# Side-chain requirements of a minibinder against an HMA domain-containing protein

The site on this HMA domain-containing protein posed a mixed chemical problem. A helix presented alanine, cysteine, leucine and valine beside acidic aspartates, with loops nearby, so a binder had to cover nonpolar surface while accommodating negative charge.

Target sequence: MKTTITIRGTHCKACKALIEDVCSDFKEIASCTVDFATGKTDIEHTDELNWDELKREIESAGDYKVELAHNI

Starting minibinder, 82 residues: SIIRVAKEVLLKVRRGEISVDEAERQLRRRLPEDVEVVEVLVRILKAGGMSEEELRALVREWQERNPDVAPAIAIYIRVMMQ

The two are predicted to dock like this:
């Protein structure tokens, strides 16, 4: 299934790559694509993905703010 | 990408597979357009690592000049310090 989220604080290409590296640690994530200019992040994942854990891991990697939709 | 190359080289250093001097050569060769990122990573490696306080100071020093430095320091922390 595919979900789009917004990540604030993505100001550069290395930010994109770092966030994508963090996502790669989650077996429930098949792909993660960050547009660092807008923060738009497209994630292909299973329904077993723990969104709170992903948010914590991304925000711990840098000065990022993960915005999750109400129904996640 | 900067993160993929840095991660690969840093893992080799952590595993004892290459020296700091060899890591410097690989980083410069594989990231020829990221001179400032490479210089910061090499400075950390040649110092034998840095404390979290010192690393935060480097992030603040470089944030306005080159925003790619902070994520490179983050990958250093994730590979070398965890």
């Amino acid at each position: 299934m595919k979900t789009t989220i917004t990540i604030r604080g993505t100001h550069c290409k290395a930010c994109k790559a770092l966030i994508e590296d963090v996502c790669s640690d989650f077996k429930e994530i098949a792909s993660c694509t960050v547009d660092f200019a807008t923060g738009k992040t497209d994630i292909e994942h299973t329904d077993e993905l723990n969104w709170d854990e992903l948010k914590r891991e991304i925000e711990s990697a840098g000065d990022y703010k993960v915005e999750l939709a109400h129904n996640i | 990408s900067i993160i993929r190359v840095a991660k690969e080289v840093l893992l080799k250093v952590r595993r004892g597979e290459i020296s700091v001097d060899e890591a410097e050569r690989q980083l410069r060769r594989r990231l020829p357009e990221d001179v400032e990122v490479v210089e910061v990573l090499v400075r950390i490696l040649k110092a034998g690592g840095m404390s979290e306080e010192e690393l935060r100071a480097l992030v603040r020093e470089w944030q306005e000049r080159n925003p790619d430095v902070a994520p490179a320091i983050a990958i250093y922390i994730r590979v070398m310090m965890q």

Nothing was measured at the bench; all structures and effects on binding were computed. Target residues are labelled as such below, and all others belong to the binder.

At the start, Ile3 in helix 1 and Pro67, Asp68, Pro71 and Ala74 in helix 5 covered the nonpolar stretch from target Cys12 to Leu18. Lys7 and Arg78 formed salt bridges with target Asp21 and Asp25, respectively. Each mutant was built from, and compared with, the best design so far, and changes were kept only where stated.

## Mutant 1

Pro67→Ala with Arg78→Lys scored far below the starting design. Pro67 had rested on target Cys12, while Arg78 had touched target Val22 and paired with target Asp25. No reliable binding pose emerged, leaving the responsible change unclear.

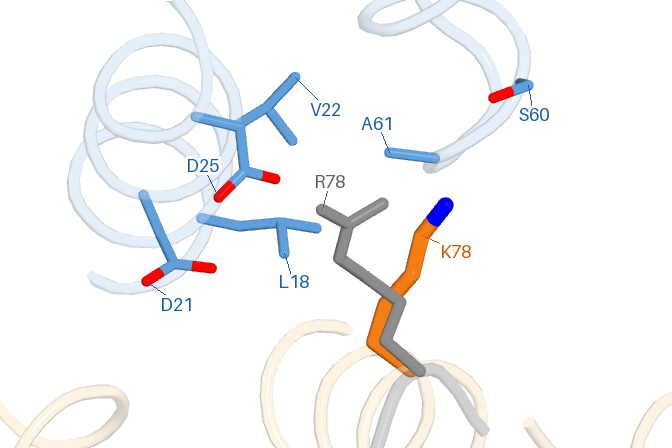
Arg78→Lys overlaid on the earlier pose near target Val22 and Asp25, with the old side chain gray, the new orange and target residues blue. Throughout, dashed lines are the polar contacts of just the one model drawn; the discussion ignores those that don't recur across predictions.

## Mutant 2

Val59→Gln with Pro71→Ala was predicted to be neutral. In helix 4, Gln59 and Arg56 gained hydrogen bonds to the backbone of target Ala61 and Ser60, respectively, and Ile75 settled against target Leu18. However, Ala71 retained only target Ala14, Ile3 left target Leu18, and Asp68 lost its hydrogen bond to the target Ala14 backbone. Gains and losses may have cancelled.

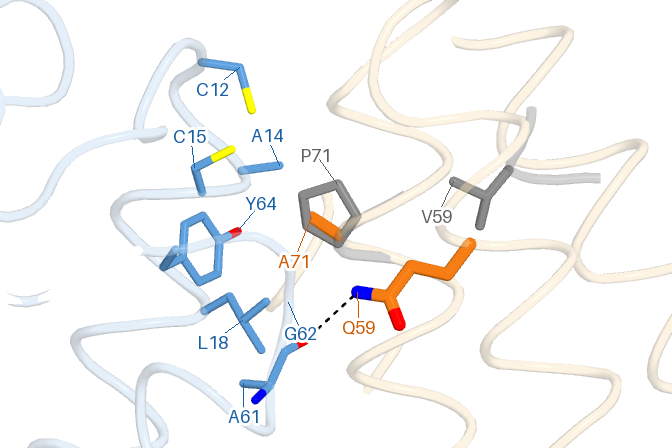
Pro71→Ala and Val59→Gln with target Ala14, Leu18 and Ala61.

## Mutant 3

Val59→Gln with Ile75→Met increased predicted affinity, and both changes were kept. Ile75 in helix 5 had only grazed target Leu18 and Asp21, whereas the longer, flexible methionine lay against that aspartate. Position 59 made no persistent contact before or after, so methionine's reach was a plausible but unisolated cause.

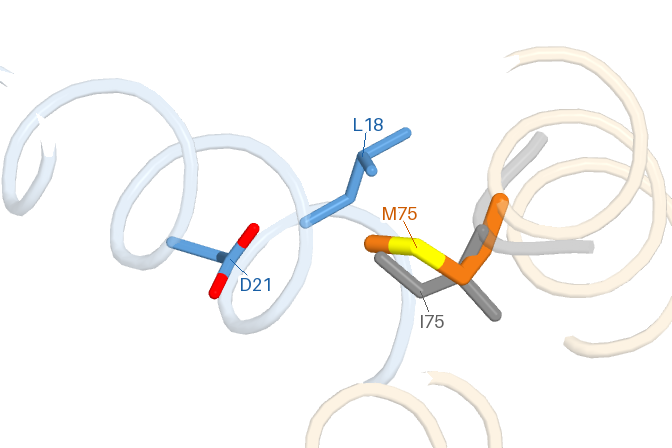
Ile75→Met with target Leu18 and Asp21.

## Mutant 4

Met75→Arg with Arg78→Asp was predicted to be strongly deleterious. The mutant could not be placed with confidence. Aspartate put a negative charge where Arg78 had paired with target Asp25, suggesting repulsion, although replacing the methionine beside target Asp21 may also have mattered.

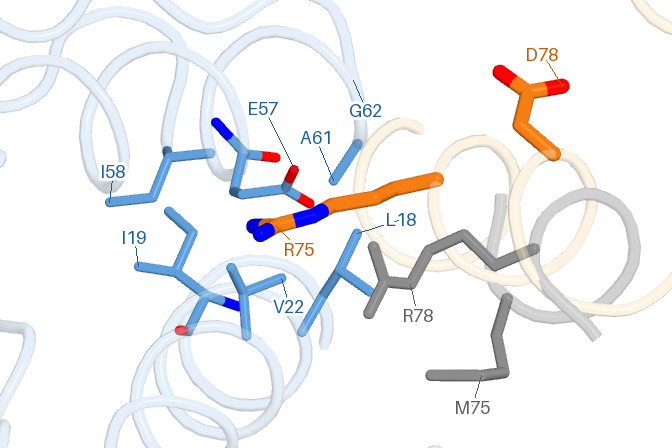
Met75→Arg and Arg78→Asp overlaid on the earlier pose near target Leu18, Val22 and Glu57.

## Mutant 5

Predicted affinity decreased with Ile3→Val and Ala74→Tyr. Valine preserved the contacts with target Ala14, Ala17 and Leu18. Tyrosine stayed on target Leu18 and also reached target Ala61 and Gly62. The broader contact did not explain the decline, though the ring may have fitted poorly in alanine's place.

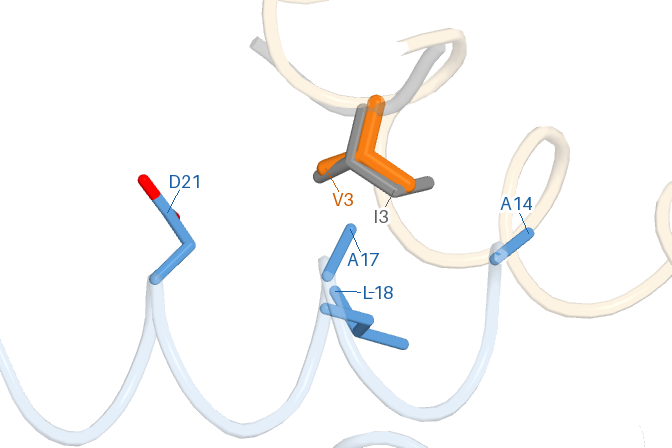
Ile3→Val with target Ala14, Ala17 and Leu18.

## Mutant 6

Lys7→Gly with Pro67→Val was predicted to be severely damaging, and no dependable pose was found. Glycine could not pair with target Asp21 and may have loosened helix 1, while valine replaced the rigid ring against target Cys12.

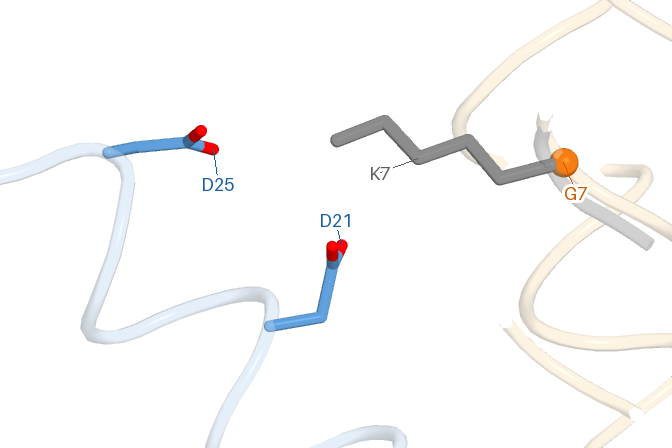
Lys7→Gly with target Asp21 and Asp25.

## Mutant 7

Asp68→Leu with Pro71→Tyr scored far below the best design so far. The original residues had together covered target Cys12, Ala14, Cys15 and Leu18. Bulkier replacements may have crowded this surface, but the mutant's pose was too uncertain to tell.

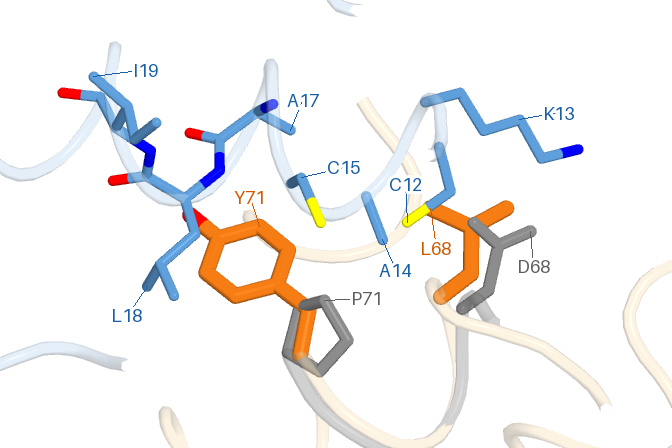
Pro71→Tyr and Asp68→Leu overlaid on the earlier pose near target Cys12, Ala14 and Leu18.

## Mutant 8

Asp68→Glu with Pro71→Ala was predicted to be beneficial, and both changes were carried forward. Glutamate maintained contact with target Cys12 and Ala14, while alanine kept target Ala14 but gave up target Cys15 and Leu18. Contacts did not account for the gain; both new residues generally suit helices and may have steadied helix 5.

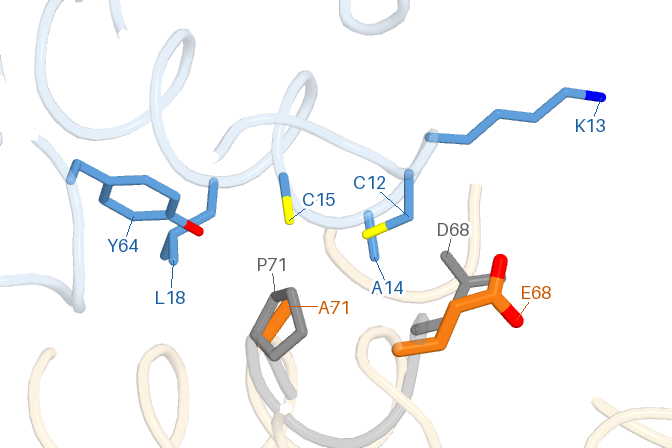
Pro71→Ala and Asp68→Glu with target Cys12, Ala14 and Cys15.

## Mutant 9

Ile3→Val with Arg56→Glu sharply decreased predicted affinity. Valine still met target Ala14 and Ala17. Arg56 had been hydrogen-bonded to the backbone of target Ser60 and Ala61, whereas glutamate, which cannot donate such bonds, made no lasting contact. That loss was the likelier cause, although Ile3→Val also appeared in mutant 5.

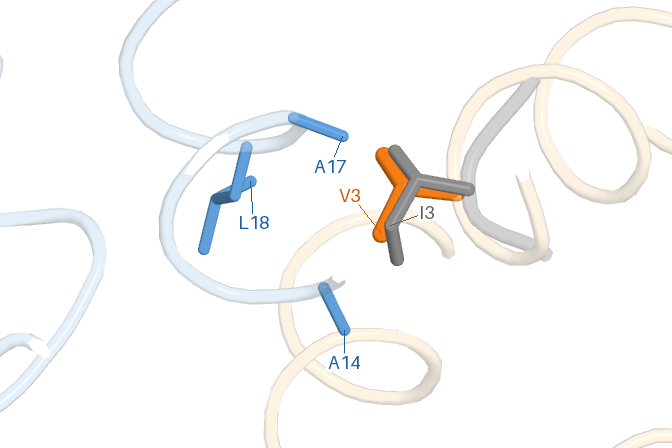
Ile3→Val beside target Ala14, Ala17 and Leu18.

## Mutant 10

Arg4→Asn with Lys7→Asn was predicted to be highly deleterious. Position 4 had no stable target contact in either form. The short, uncharged Asn7 merely brushed target Asp21, pointing to the lost salt bridge, though reduced positive charge overall may have contributed.

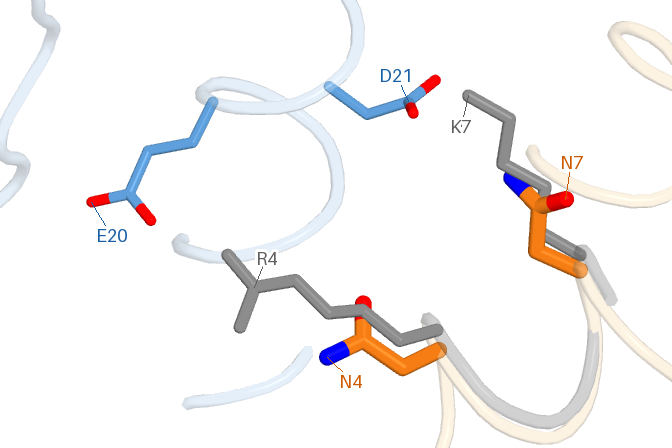
Lys7→Asn and Arg4→Asn with target Glu20 and Asp21.

## Mutant 11

The mutant carrying Arg56→Tyr and Ala74→Tyr scored far below the best design so far and lacked a trustworthy pose. It replaced the arginine that bonded to target Ser60 and Ala61 and again put a large ring beside target Leu18. Either could have disrupted the fit.

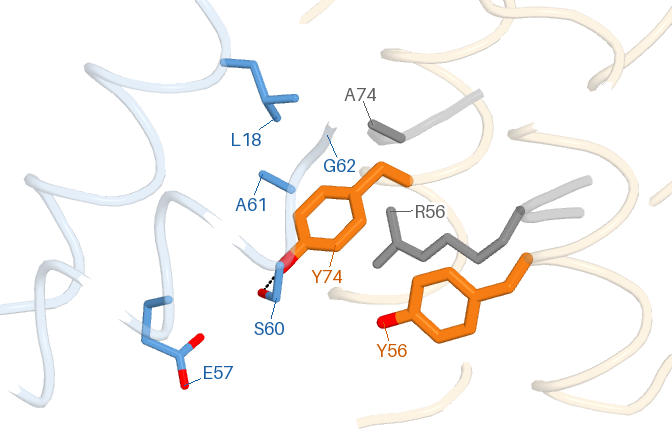
Ala74→Tyr and Arg56→Tyr with target Leu18, Ser60 and Ala61.

## Mutant 12

Predicted affinity decreased steeply with Pro67→Ile and Glu68→Ile. Ile67 kept target Cys12 and added target His11 and Cys15, while Ile68 lost target Cys12 and held only target Ala14. Adjacent β-branched residues may have strained the start of helix 5 despite the added nonpolar contact.

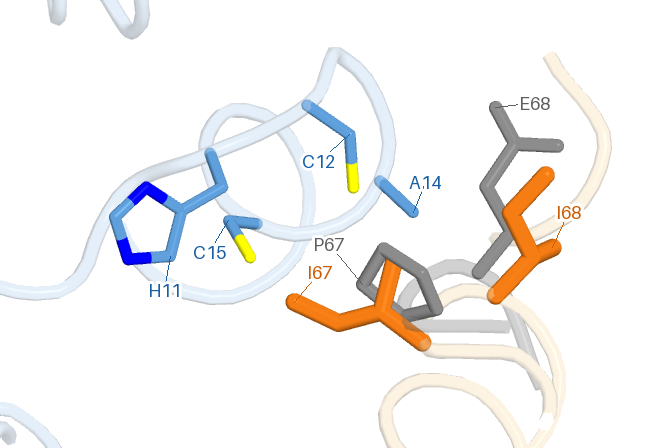
Pro67→Ile and Glu68→Ile with target His11, Cys12, Ala14 and Cys15.

## Mutant 13

Glu64→Arg with Arg78→Lys was predicted to be advantageous and became the best design so far. Lysine preserved the salt bridges that arginine by then made with target Asp21 and Asp25, and the contact with target Val22. Position 64 in helix 4 never engaged the target steadily, but its charge reversal may have suited the acidic site. The result also cast suspicion on Pro67→Ala in mutant 1.

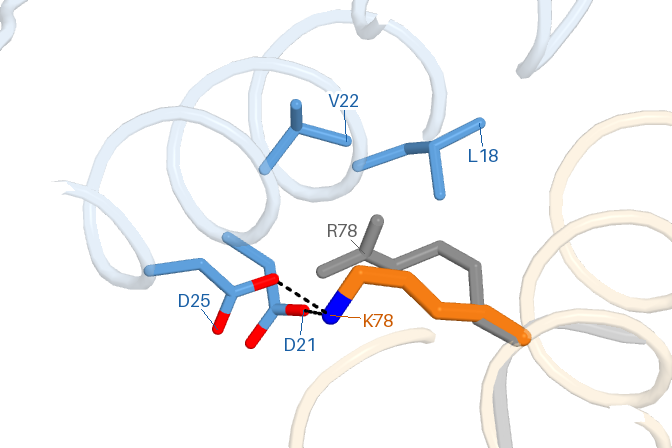
Arg78→Lys with target Asp21, Val22 and Asp25.

## Mutant 14

Glu68→Asp with Met75→Leu was predicted to be very damaging. Aspartate no longer reached target Cys12, and leucine only skimmed target Leu18 and Asp21. Both changes conserved chemical character but shortened the side chain, suggesting that reach mattered at one position or both.

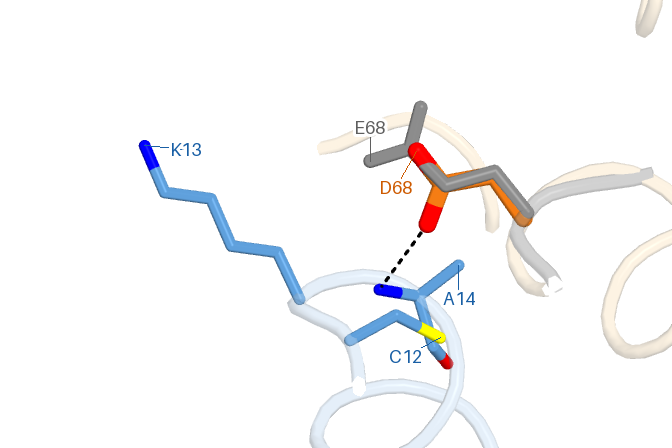
Glu68→Asp with target Cys12, Lys13 and Ala14.

## Mutant 15

Ile44→Leu with Met75→Ile greatly decreased predicted affinity. Position 75 shifted from target Asp21 to target Leu18, Ile3 lost target Ala14, and Lys78 lost target Val22. This again argued for methionine, although position 44 in helix 3, without consistent target contact, could have altered the binder's own packing.

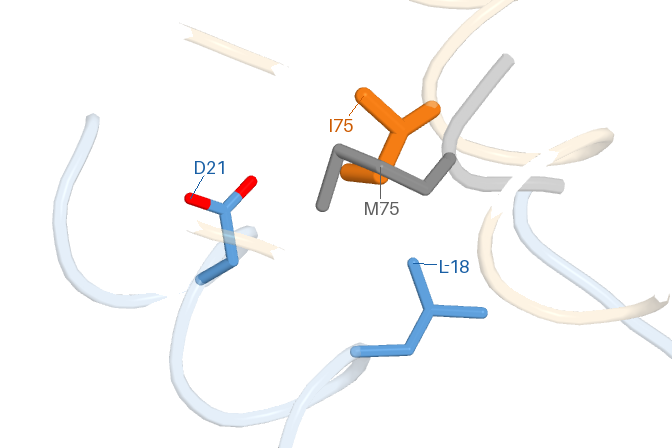
Met75→Ile with target Leu18 and Asp21.

## Mutant 16

Lys7→His with Ala71→Met scored far below the best design so far, and its placement was unresolved. Histidine, shorter and mostly uncharged, was probably a poor partner for target Asp21, and methionine may have been too large against target Ala14.

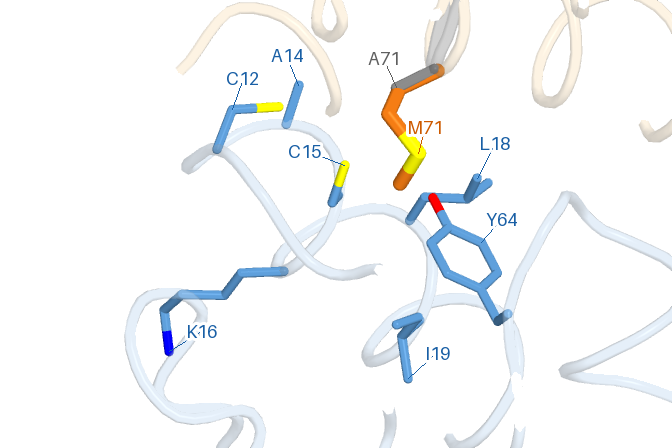
Ala71→Met overlaid on the earlier pose near target Ala14, Cys15 and Leu18.

## Mutant 17

Ile3→Met with Arg56→Gly was predicted to be strongly deleterious. Methionine retained target Ala17 but lost target Ala14, and glycine abolished the hydrogen bonds to the backbone of target Ser60 and Ala61. Both losses may have contributed.

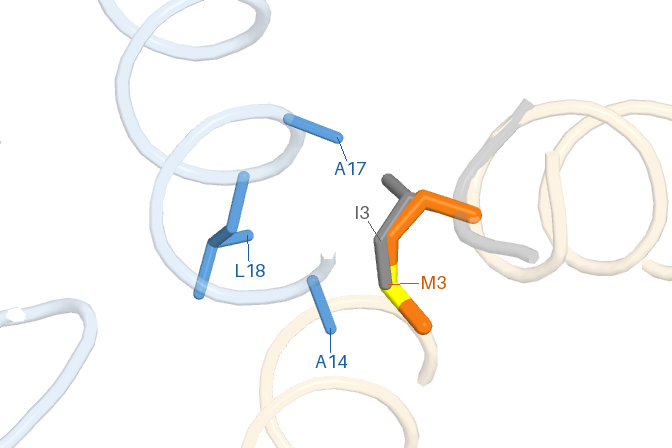
Ile3→Met with target Ala14, Ala17 and Leu18.

## Mutant 18

Arg56→Thr with Lys78→Gly produced a large decrease in predicted affinity. No convincing pose remained, plausibly because the side chains bonding to target Ser60 and Ala61 and pairing with target Asp21 and Asp25 were removed together.

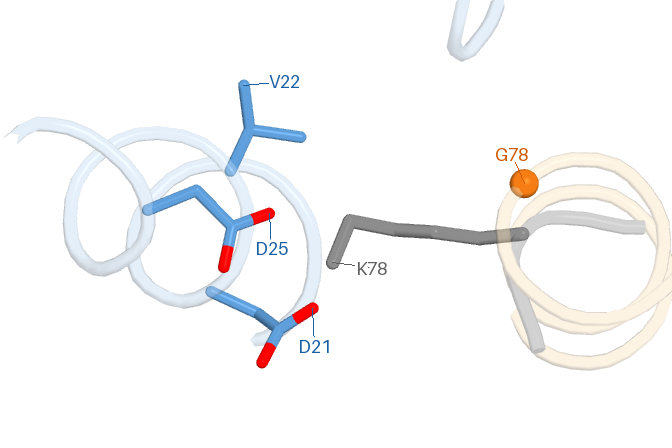
Lys78→Gly with target Asp21, Val22 and Asp25.

## Mutant 19

Gln63→Glu with Lys78→Arg scored below the best design so far. Arginine reproduced lysine's contacts with target Asp21, Val22 and Asp25. Position 63 in helix 4 still grazed target His11, and now target Gly9 too. Contacts left the decline unexplained; added negative charge or a preference for lysine would each agree with mutant 13.

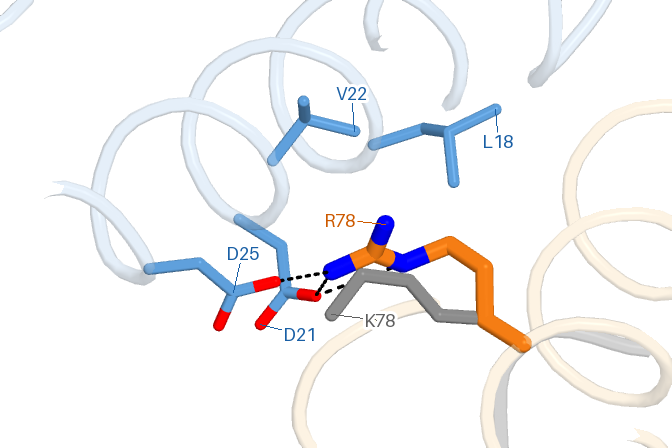
Lys78→Arg with target Asp21, Val22 and Asp25.

## The resulting design and the target's preferences

Mutant 13 was the best overall and scored far above the start, with a confidently predicted interface. It carried Val59→Gln, Glu64→Arg, Asp68→Glu, Pro71→Ala, Ile75→Met and Arg78→Lys.

Final sequence: SIIRVAKEVLLKVRRGEISVDEAERQLRRRLPEDVEVVEVLVRILKAGGMSEEELRALQREWQRRNPEVAAAIAMYIKVMMQ

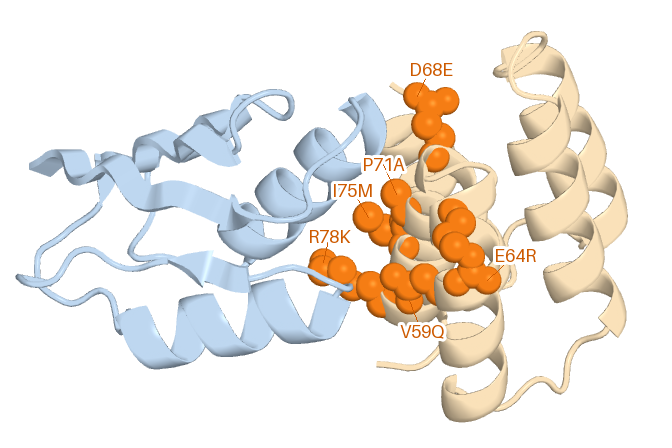
The final complex, with the target pale blue, the binder pale orange and side chains differing from the start as orange spheres.

Because changes came in pairs, preferences at single positions remained inferences. At the acidic patch, the predictions favored long cationic side chains, Lys7 for target Asp21 and Lys78 for target Asp21 and Asp25, with unbranched Met75 alongside. At the backbone of target Ser60 and Ala61, they favored hydrogen-bond donors, chiefly Arg56, joined by Gln59.

Over the nonpolar stretch, they favored Ile3 on target Ala14 and Ala17, Pro67 and the long Glu68 on target Cys12, and small Ala71 and Ala74 on target Ala14 and Leu18, respectively. They disfavored losing positive charge at 7, 56 or 78, adding bulk at 71 or 74, replacing Pro67, and placing branched nonpolar residues at 68 or 75.